The target is an inositol monophosphatase family protein.

Target sequence: MTQRLHLVFGGELVTPERTEFKNVDDIHIVGMFPDYQSAHDAWKAEAQRTVDNAHMRYFIAHIHRLRDEEAEASPTEELG

Starting binder sequence: SNEDLLRAIVAILEDVIPGLEKGEYEVYLVSGDPDEDEPEPPEEEEEEEEDYTIEEIISLFRQVWEYAKKQLS

A model of the two together, with the target as the first chain:
Amino acid sequence: MTQRLHLVFGGELVTPERTEFKNVDDIHIVGMFPDYQSAHDAWKAEAQRTVDNAHMRYFIAHIHRLRDEEAEASPTEELG
Amino acid sequence: SNEDLLRAIVAILEDVIPGLEKGEYEVYLVSGDPDEDEPEPPEEEEEEEEDYTIEEIISLFRQVWEYAKKQLS
Repeated sequence: MTQRLHLVFGGELVTPERTEFKNVDDIHIVGMFPDYQSAHDAWKAEAQRTVDNAHMRYFIAHIHRLRDEEAEASPTEELG
Repeated sequence: SNEDLLRAIVAILEDVIPGLEKGEYEVYLVSGDPDEDEPEPPEEEEEEEEDYTIEEIISLFRQVWEYAKKQLS
């Protein structure tokens, strides 16, 4: 079960130092990629194309699903 | 095809966003300057290399999810 995905997306941020898009409706979904190299190539193309706008920012999200059996072995707090 | 991508993103983020809070997912978020001669980032640290907190990652993911839901409705 392969649970690794690379999501590439971007858009104009309210400020370059924060993680808030100026308009959610203008978010750019570049794609989802099975490997980092493909995601990096796509990311770089978009980031370079928009380099003139300091508020435009593109991200690669490496999403890895972990096994969940060990993480919840002890529901310590009783049902309140 | 674009609709298929949006549907996949919605399904994934509906699982990932709560899963991050439960420790069921690990996410690295990477961003940076794309210029051709970028200074070589010192590529060595593992967990301390996360430039983004889980809170920031979830915030970005919620925004992407919201966008995708709007495009599909």

None of these binders has been made or tested; all structures and binding effects are predictions.

## Mutant 1

After the binder edits Leu6Glu, Lys22Ile and Lys70Asp, does predicted binding go down? Yes, sharply, and the model cannot place the binder reliably. Leu6 and Lys22, in the first helix, have no lasting target contact, but Lys70, in the second, forms a salt bridge with the target's Asp25. An aspartate there could repel that acid, though any of the edits may contribute.

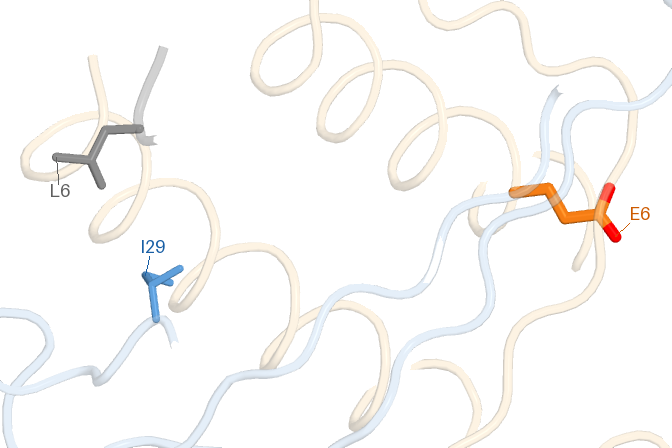
Leu6Glu is shown near target Ile29, with the mutant laid onto the earlier pose (old side chain gray, new one orange, target residues blue). Each close-up shows one of several predicted models, with close polar atoms joined by dashes; the text goes by what most predictions agree on, which may be fewer bonds.

## Mutant 2

If you tried Tyr25Met, what would you anticipate? A decline in predicted binding. On the binder's strand, Tyr25 rests against the target's Ile63 and Arg65, while methionine keeps only Arg65. The broad aromatic ring probably covers this patch better than a narrow, flexible chain.

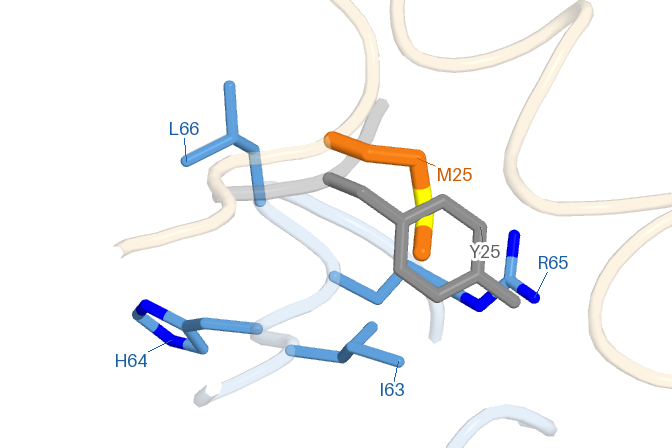
Tyr25Met is shown with target Ile63, His64, Arg65 and Leu66.

## Mutant 3

Does Lys22Arg make a better binder? No, it is predicted to be much the same. Neither side chain holds a steady target contact from this first-helix position, and the positive charge is preserved.

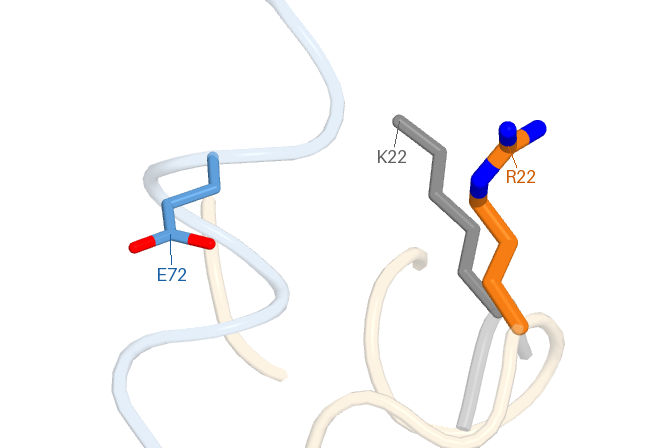
Lys22Arg is shown with target Glu72.

## Mutant 4

True or false: relative to the parent sequence, Asp33Arg would favor binding? True, by prediction. In the binder's long loop, Asp33 only grazes the target's Trp43, whereas arginine hydrogen-bonds to the backbone of target Val51. Binder Pro34 also gains contact with Val51, although binder Ser31 stops packing against target Arg57. The longer reach may help, as may removing an acid from a very acidic loop. Asp33Arg joins the parent sequence.

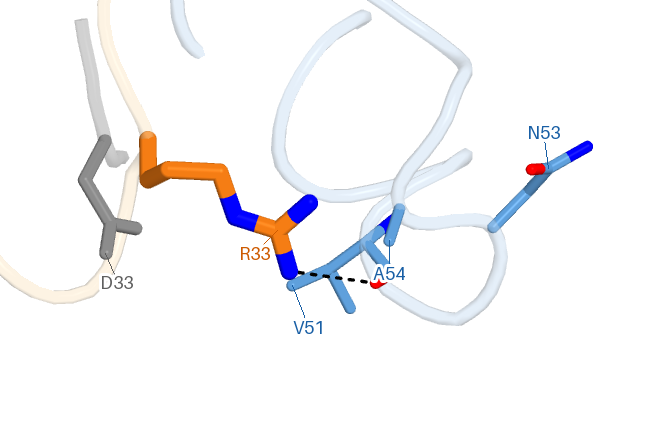
Asp33Arg is shown with target Val51, Asn53 and Ala54.

## Mutant 5

Would one expect the mutant with Gly23Leu, Tyr25Asp and Glu40Ile to bind less well than the parent sequence? Yes, far weaker binding is predicted. Leu23, like glycine, only brushes the target's Leu66, and Asp25 loses the tyrosine's contacts. In the loop, Ile40 gains packing against target His40 and Trp43. However, binder Glu24 and Glu26 lose their backbone hydrogen bonds to target Leu66 and His64, suggesting that loosened strand pairing outweighs this gain.

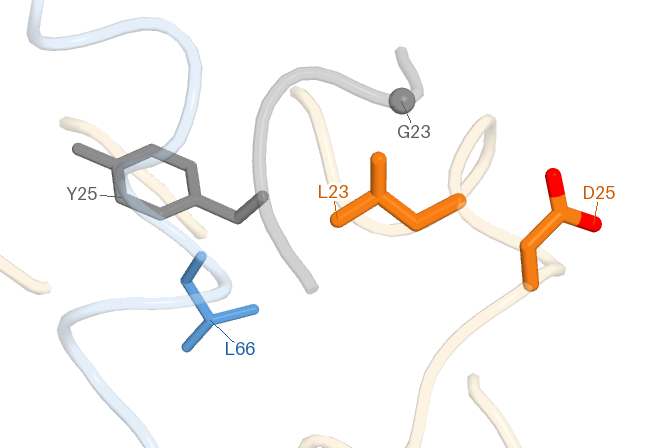
Tyr25Asp and Gly23Leu are shown with target Leu66, with the old binder laid onto the new pose.

## Mutant 6

With Val27His, Ser31Val and Glu38Leu, does predicted binding fall? Yes, steeply. The strand's Val27 sits against the target's Ile63, a contact the more polar histidine loses. Ser31 hydrogen-bonds to target Arg57 and Tyr58; valine, lacking a hydroxyl, instead makes a backbone bond to target Ile60. Loop position 38 is marginal either way. The binder shifts as a whole, so no single edit can be blamed.

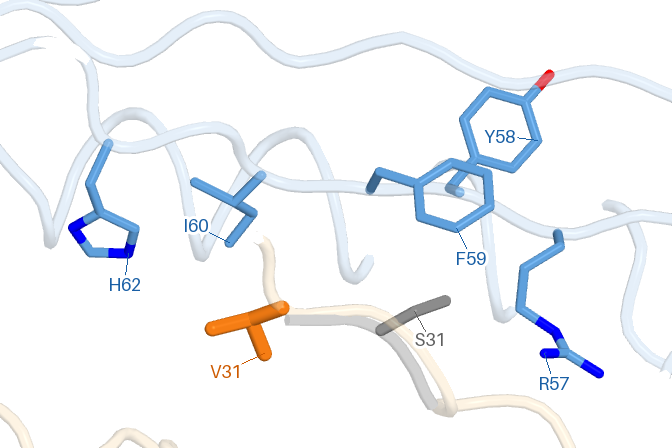
Ser31Val is shown with target Arg57, Tyr58, Phe59, Ile60 and His62.

## Mutant 7

What outcome would you anticipate from Lys70Arg? Essentially no change in computed binding. Arginine keeps the salt bridge to the target's Asp25, so either positive side chain appears to serve. The parent sequence retains lysine.

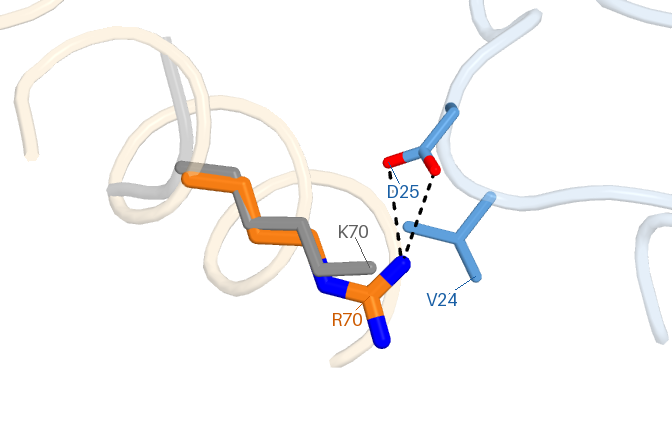
Lys70Arg is shown with target Val24 and Asp25.

## Mutant 8

Does Tyr25Asp on its own improve the binder? No, it is predicted to make it worse. Aspartate hydrogen-bonds to the backbone of the target's Leu66 but gives up the ring's packing on Ile63 and Arg65. Binder Glu24 also loses its backbone bond, and a new salt bridge from binder Asp15 to target Arg65 does not make up the difference. As with methionine, the missing ring is a likely cause.

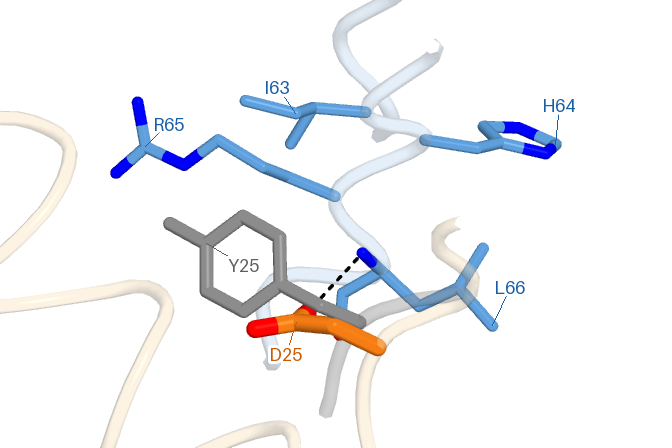
Tyr25Asp is shown with target Ile63, His64, Arg65 and Leu66.

## Mutant 9

True or false: Val30Leu, Arg33Lys and Asp37Ile together would favor binding? False; predicted binding is about level. Leu30 keeps the strand's backbone bond to the target's Ile60 while its side chain moves from Ile60 to Tyr36. Lys33 loses the bond to target Val51, and Ile37 loses a salt bridge to target Lys44. Either these loop contacts are dispensable or the new packing offsets them.

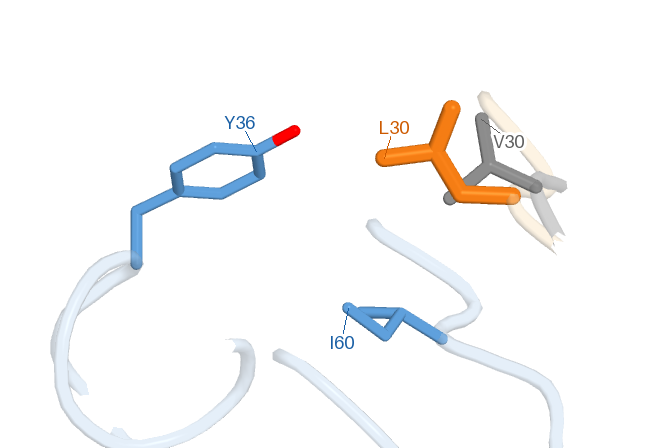
Val30Leu is shown with target Tyr36 and Ile60.

## Mutant 10

Would one expect Glu56Gln to bind less well than the parent sequence? No, comparable binding is predicted. Both residues lean from the second helix onto the target's Thr19, a contact that seems to need their similar shape more than a charge.

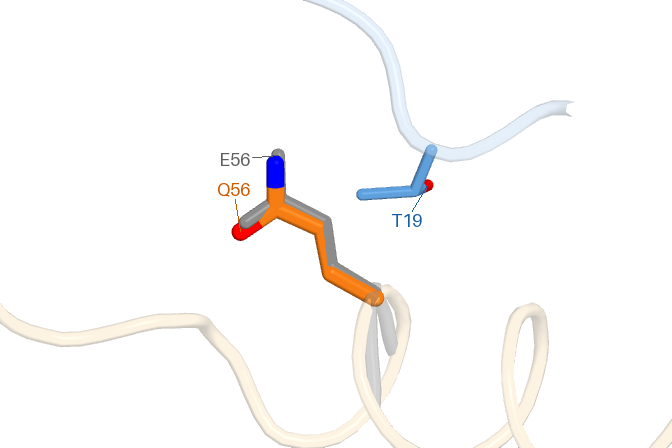
Glu56Gln is shown with target Thr19.

## Mutant 11

After Val27Met, Phe61Ile and Glu66Val, is predicted binding lower? Yes, it drops. Met27 adds the target's Ala61 to its Ile63 contact, and Val66 stays against target Val24. But Ile61, in the second helix, loses the phenylalanine's hold on Ala61 and Ile63, and the first helix sheds contacts too. Losing the ring may unsettle this hydrophobic cluster, though that edit is not isolated.

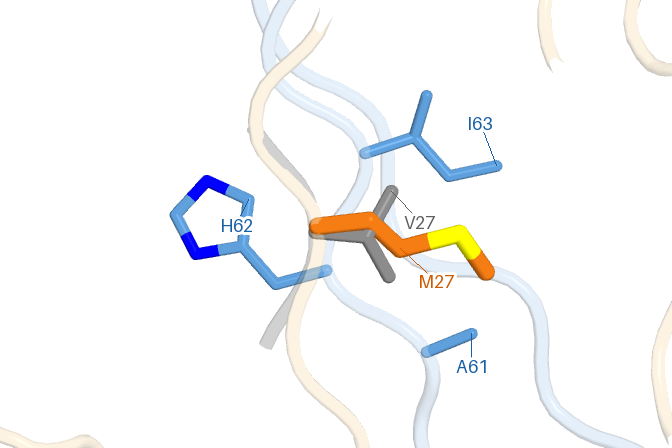
Val27Met is shown with target Ala61, His62 and Ile63.

## Mutant 12

If you tried Glu24Ser, Asp35Phe and Tyr52Phe, what would you anticipate? A predicted decline. Among these loop residues, Ser24 keeps the backbone bond to the target's Leu66, Phe52 still meets Thr19 and Phe59, and Phe35 gains Gln48. Elsewhere, small gains and losses are mixed, so the contacts offer no clear explanation.

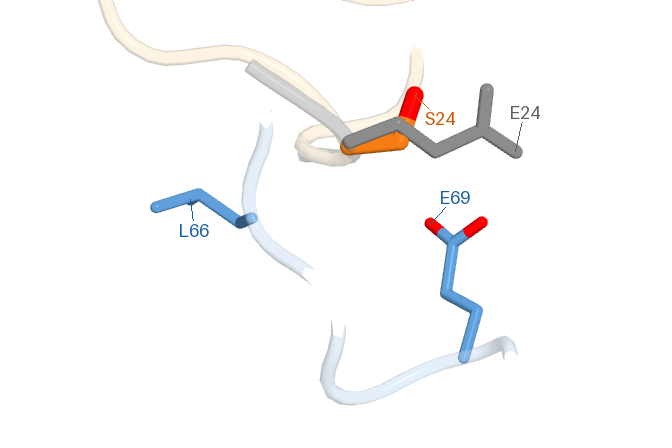
Glu24Ser is shown with target Leu66 and Glu69.

## Mutant 13

Does Gly32Leu make a better binder? No, a worse one is predicted. Just past the strand, Gly32 lightly touches the target's Trp43, Arg57 and Tyr58. Leucine packs against Trp43, but binder Val30, Ser31 and Pro34 lose contacts with target Ile60, Tyr58 and Gln48, respectively. The added bulk seems to push its neighbors out of place.

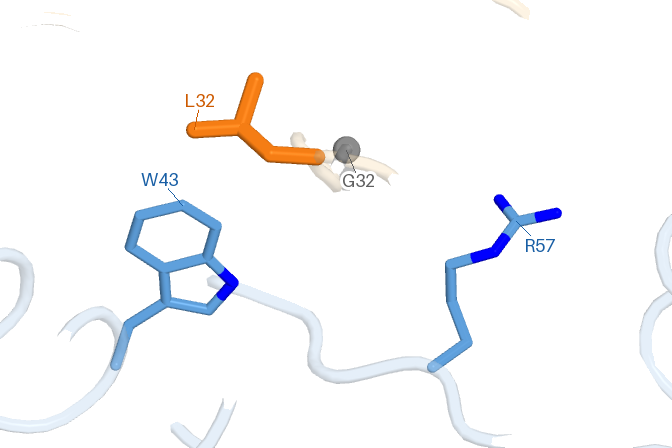
Gly32Leu is shown with target Trp43 and Arg57.

## Mutant 14

True or false: Ile9Leu, Arg33Ala and Phe61Trp would favor binding? False; they are predicted to disfavor it strongly. Leu9, in the first helix, keeps the target's Leu7, Ile29 and Met32, and Trp61 adds target Phe9 to its partners. Ala33 loses the bond to target Val51, but so does lysine in a mutant that holds level. The contacts alone do not explain so large a drop.

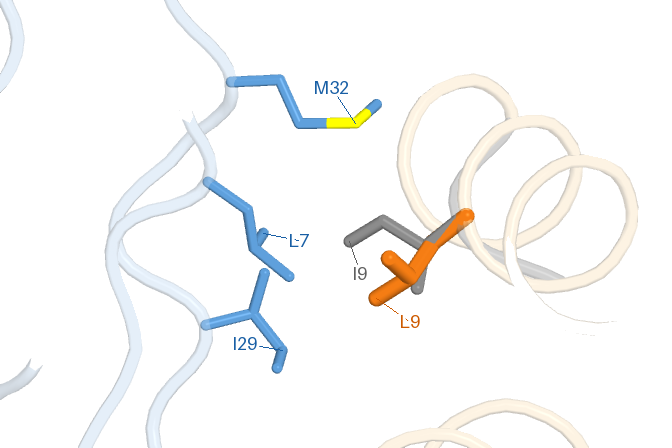
Ile9Leu is shown with target Leu7, Ile29 and Met32.

## Mutant 15

Would one expect weaker binding from Asp37Asn, Glu40Pro and Tyr67Lys? Yes, weaker binding is predicted. Asn37 loses the salt bridge to the target's Lys44, and Pro40 remains peripheral. In the second helix, Lys67 keeps the tyrosine's partners, target Val24, Asp25, Ile27 and Ile29, and adds a hydrogen bond to the Ile27 backbone. Yet binder Leu5 and Ile9 lose packing, perhaps because lysine supports this largely nonpolar patch less well than a ring.

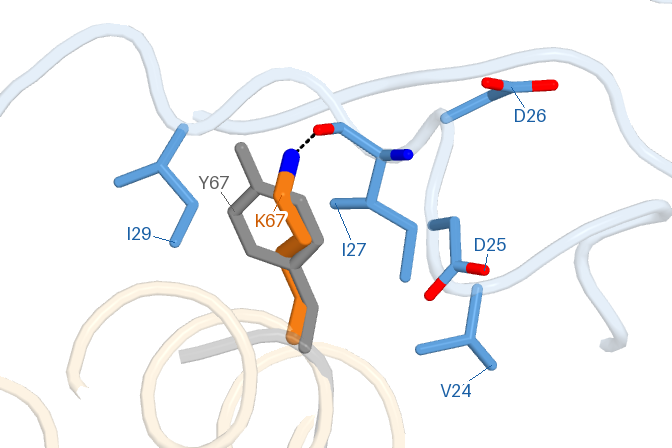
Tyr67Lys is shown with target Val24, Asp25, Asp26, Ile27 and Ile29.

## Mutant 16

After Gly32Phe, does predicted binding go down? Yes, it does. Like leucine, phenylalanine packs against the target's Trp43 while binder Pro34 loses target Gln48. Both results suggest that this loop position needs glycine's small size or backbone freedom.

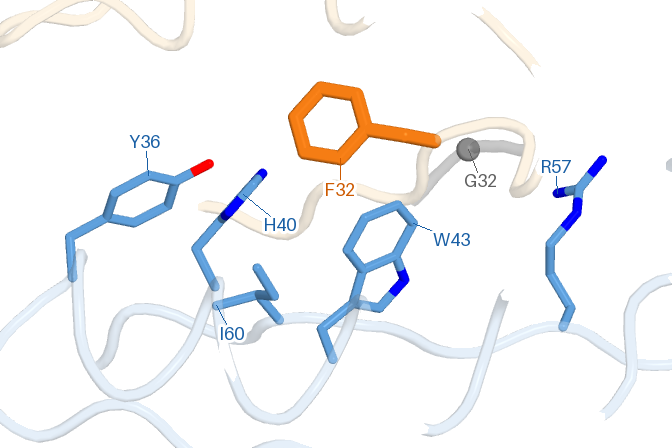
Gly32Phe is shown with target Tyr36, His40, Trp43, Arg57 and Ile60.

## Mutant 17

What would you anticipate from Glu49Tyr, Leu60Ala and Lys70Arg? An improvement in predicted binding. Loop position 49 has no steady target contact either way, and Arg70 keeps the bridge to the target's Asp25. In the second helix, Ala60 retains target Phe9 and Thr19 but gives up Phe21 and Phe59, while binder Tyr28 gains target Tyr36 and His62.

A smaller residue at 60 may let the binder settle differently. Lys70Arg is neutral alone, but the other two edits cannot be separated. All three enter the parent sequence.

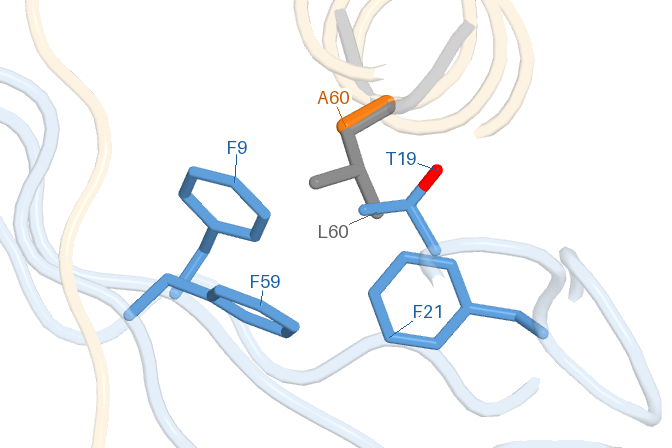
Leu60Ala is shown with target Phe9, Thr19, Phe21 and Phe59.

## Mutant 18

Do Val16Ile, Leu29Trp and Val64Leu make a better binder? No, a far worse one is predicted. Each keeps its target partners: Ile63 for Ile16, Phe9, Phe59 and Ala61 for the strand's Trp29, and Phe9 and Ile29 for Leu64. Meanwhile binder Tyr28 loses target Tyr36, and binder Asp35 loses target Lys44 and Gln48. Three larger side chains may overfill an already snug interface.

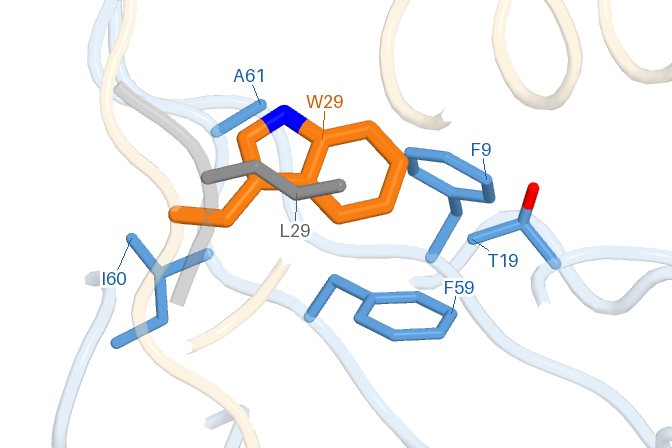
Leu29Trp is shown with target Phe9, Thr19, Phe59, Ile60 and Ala61.

## What the target wants

The best design carries Asp33Arg, Glu49Tyr, Leu60Ala and Lys70Arg, and is confidently modelled on the target.

Final binder sequence: SNEDLLRAIVAILEDVIPGLEKGEYEVYLVSGRPDEDEPEPPEEEEEEYEDYTIEEIISAFRQVWEYAKRQLS

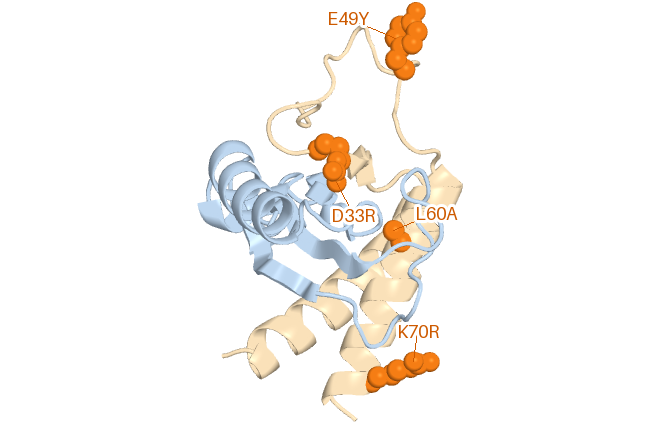
The final complex is shown with the target pale blue, the binder pale orange and side chains that differ from the start as orange spheres.

The predictions favor a binder whose residues 24, 26, 28 and 30 pair backbone to backbone with the target's Leu66, His64, His62 and Ile60. Along this strand they prefer tyrosine at 25 and moderate hydrophobic side chains at 27 and 29.

In the binder's helices, the best model uses aliphatic residues at 5, 9, 12, 16 and 64 and rings at 61 and 67 to cover the target's Leu7, Phe9, Ile29, Met32 and Ile63. Alanine is enough at 60, and lysine or arginine at 70 complements target Asp25. In the binder's loop, the favored arrangement is Ser31, Gly32 and a long, positive residue at 33.

The predictions argue against bulk at 32 and against losing the ring at 25. Less certainly, because those edits come in groups, they discourage an acid at 70, replacing the rings at 61 or 67, and enlarging several core residues at once. An added contact is often predicted to be a poor trade when its neighbors lose theirs.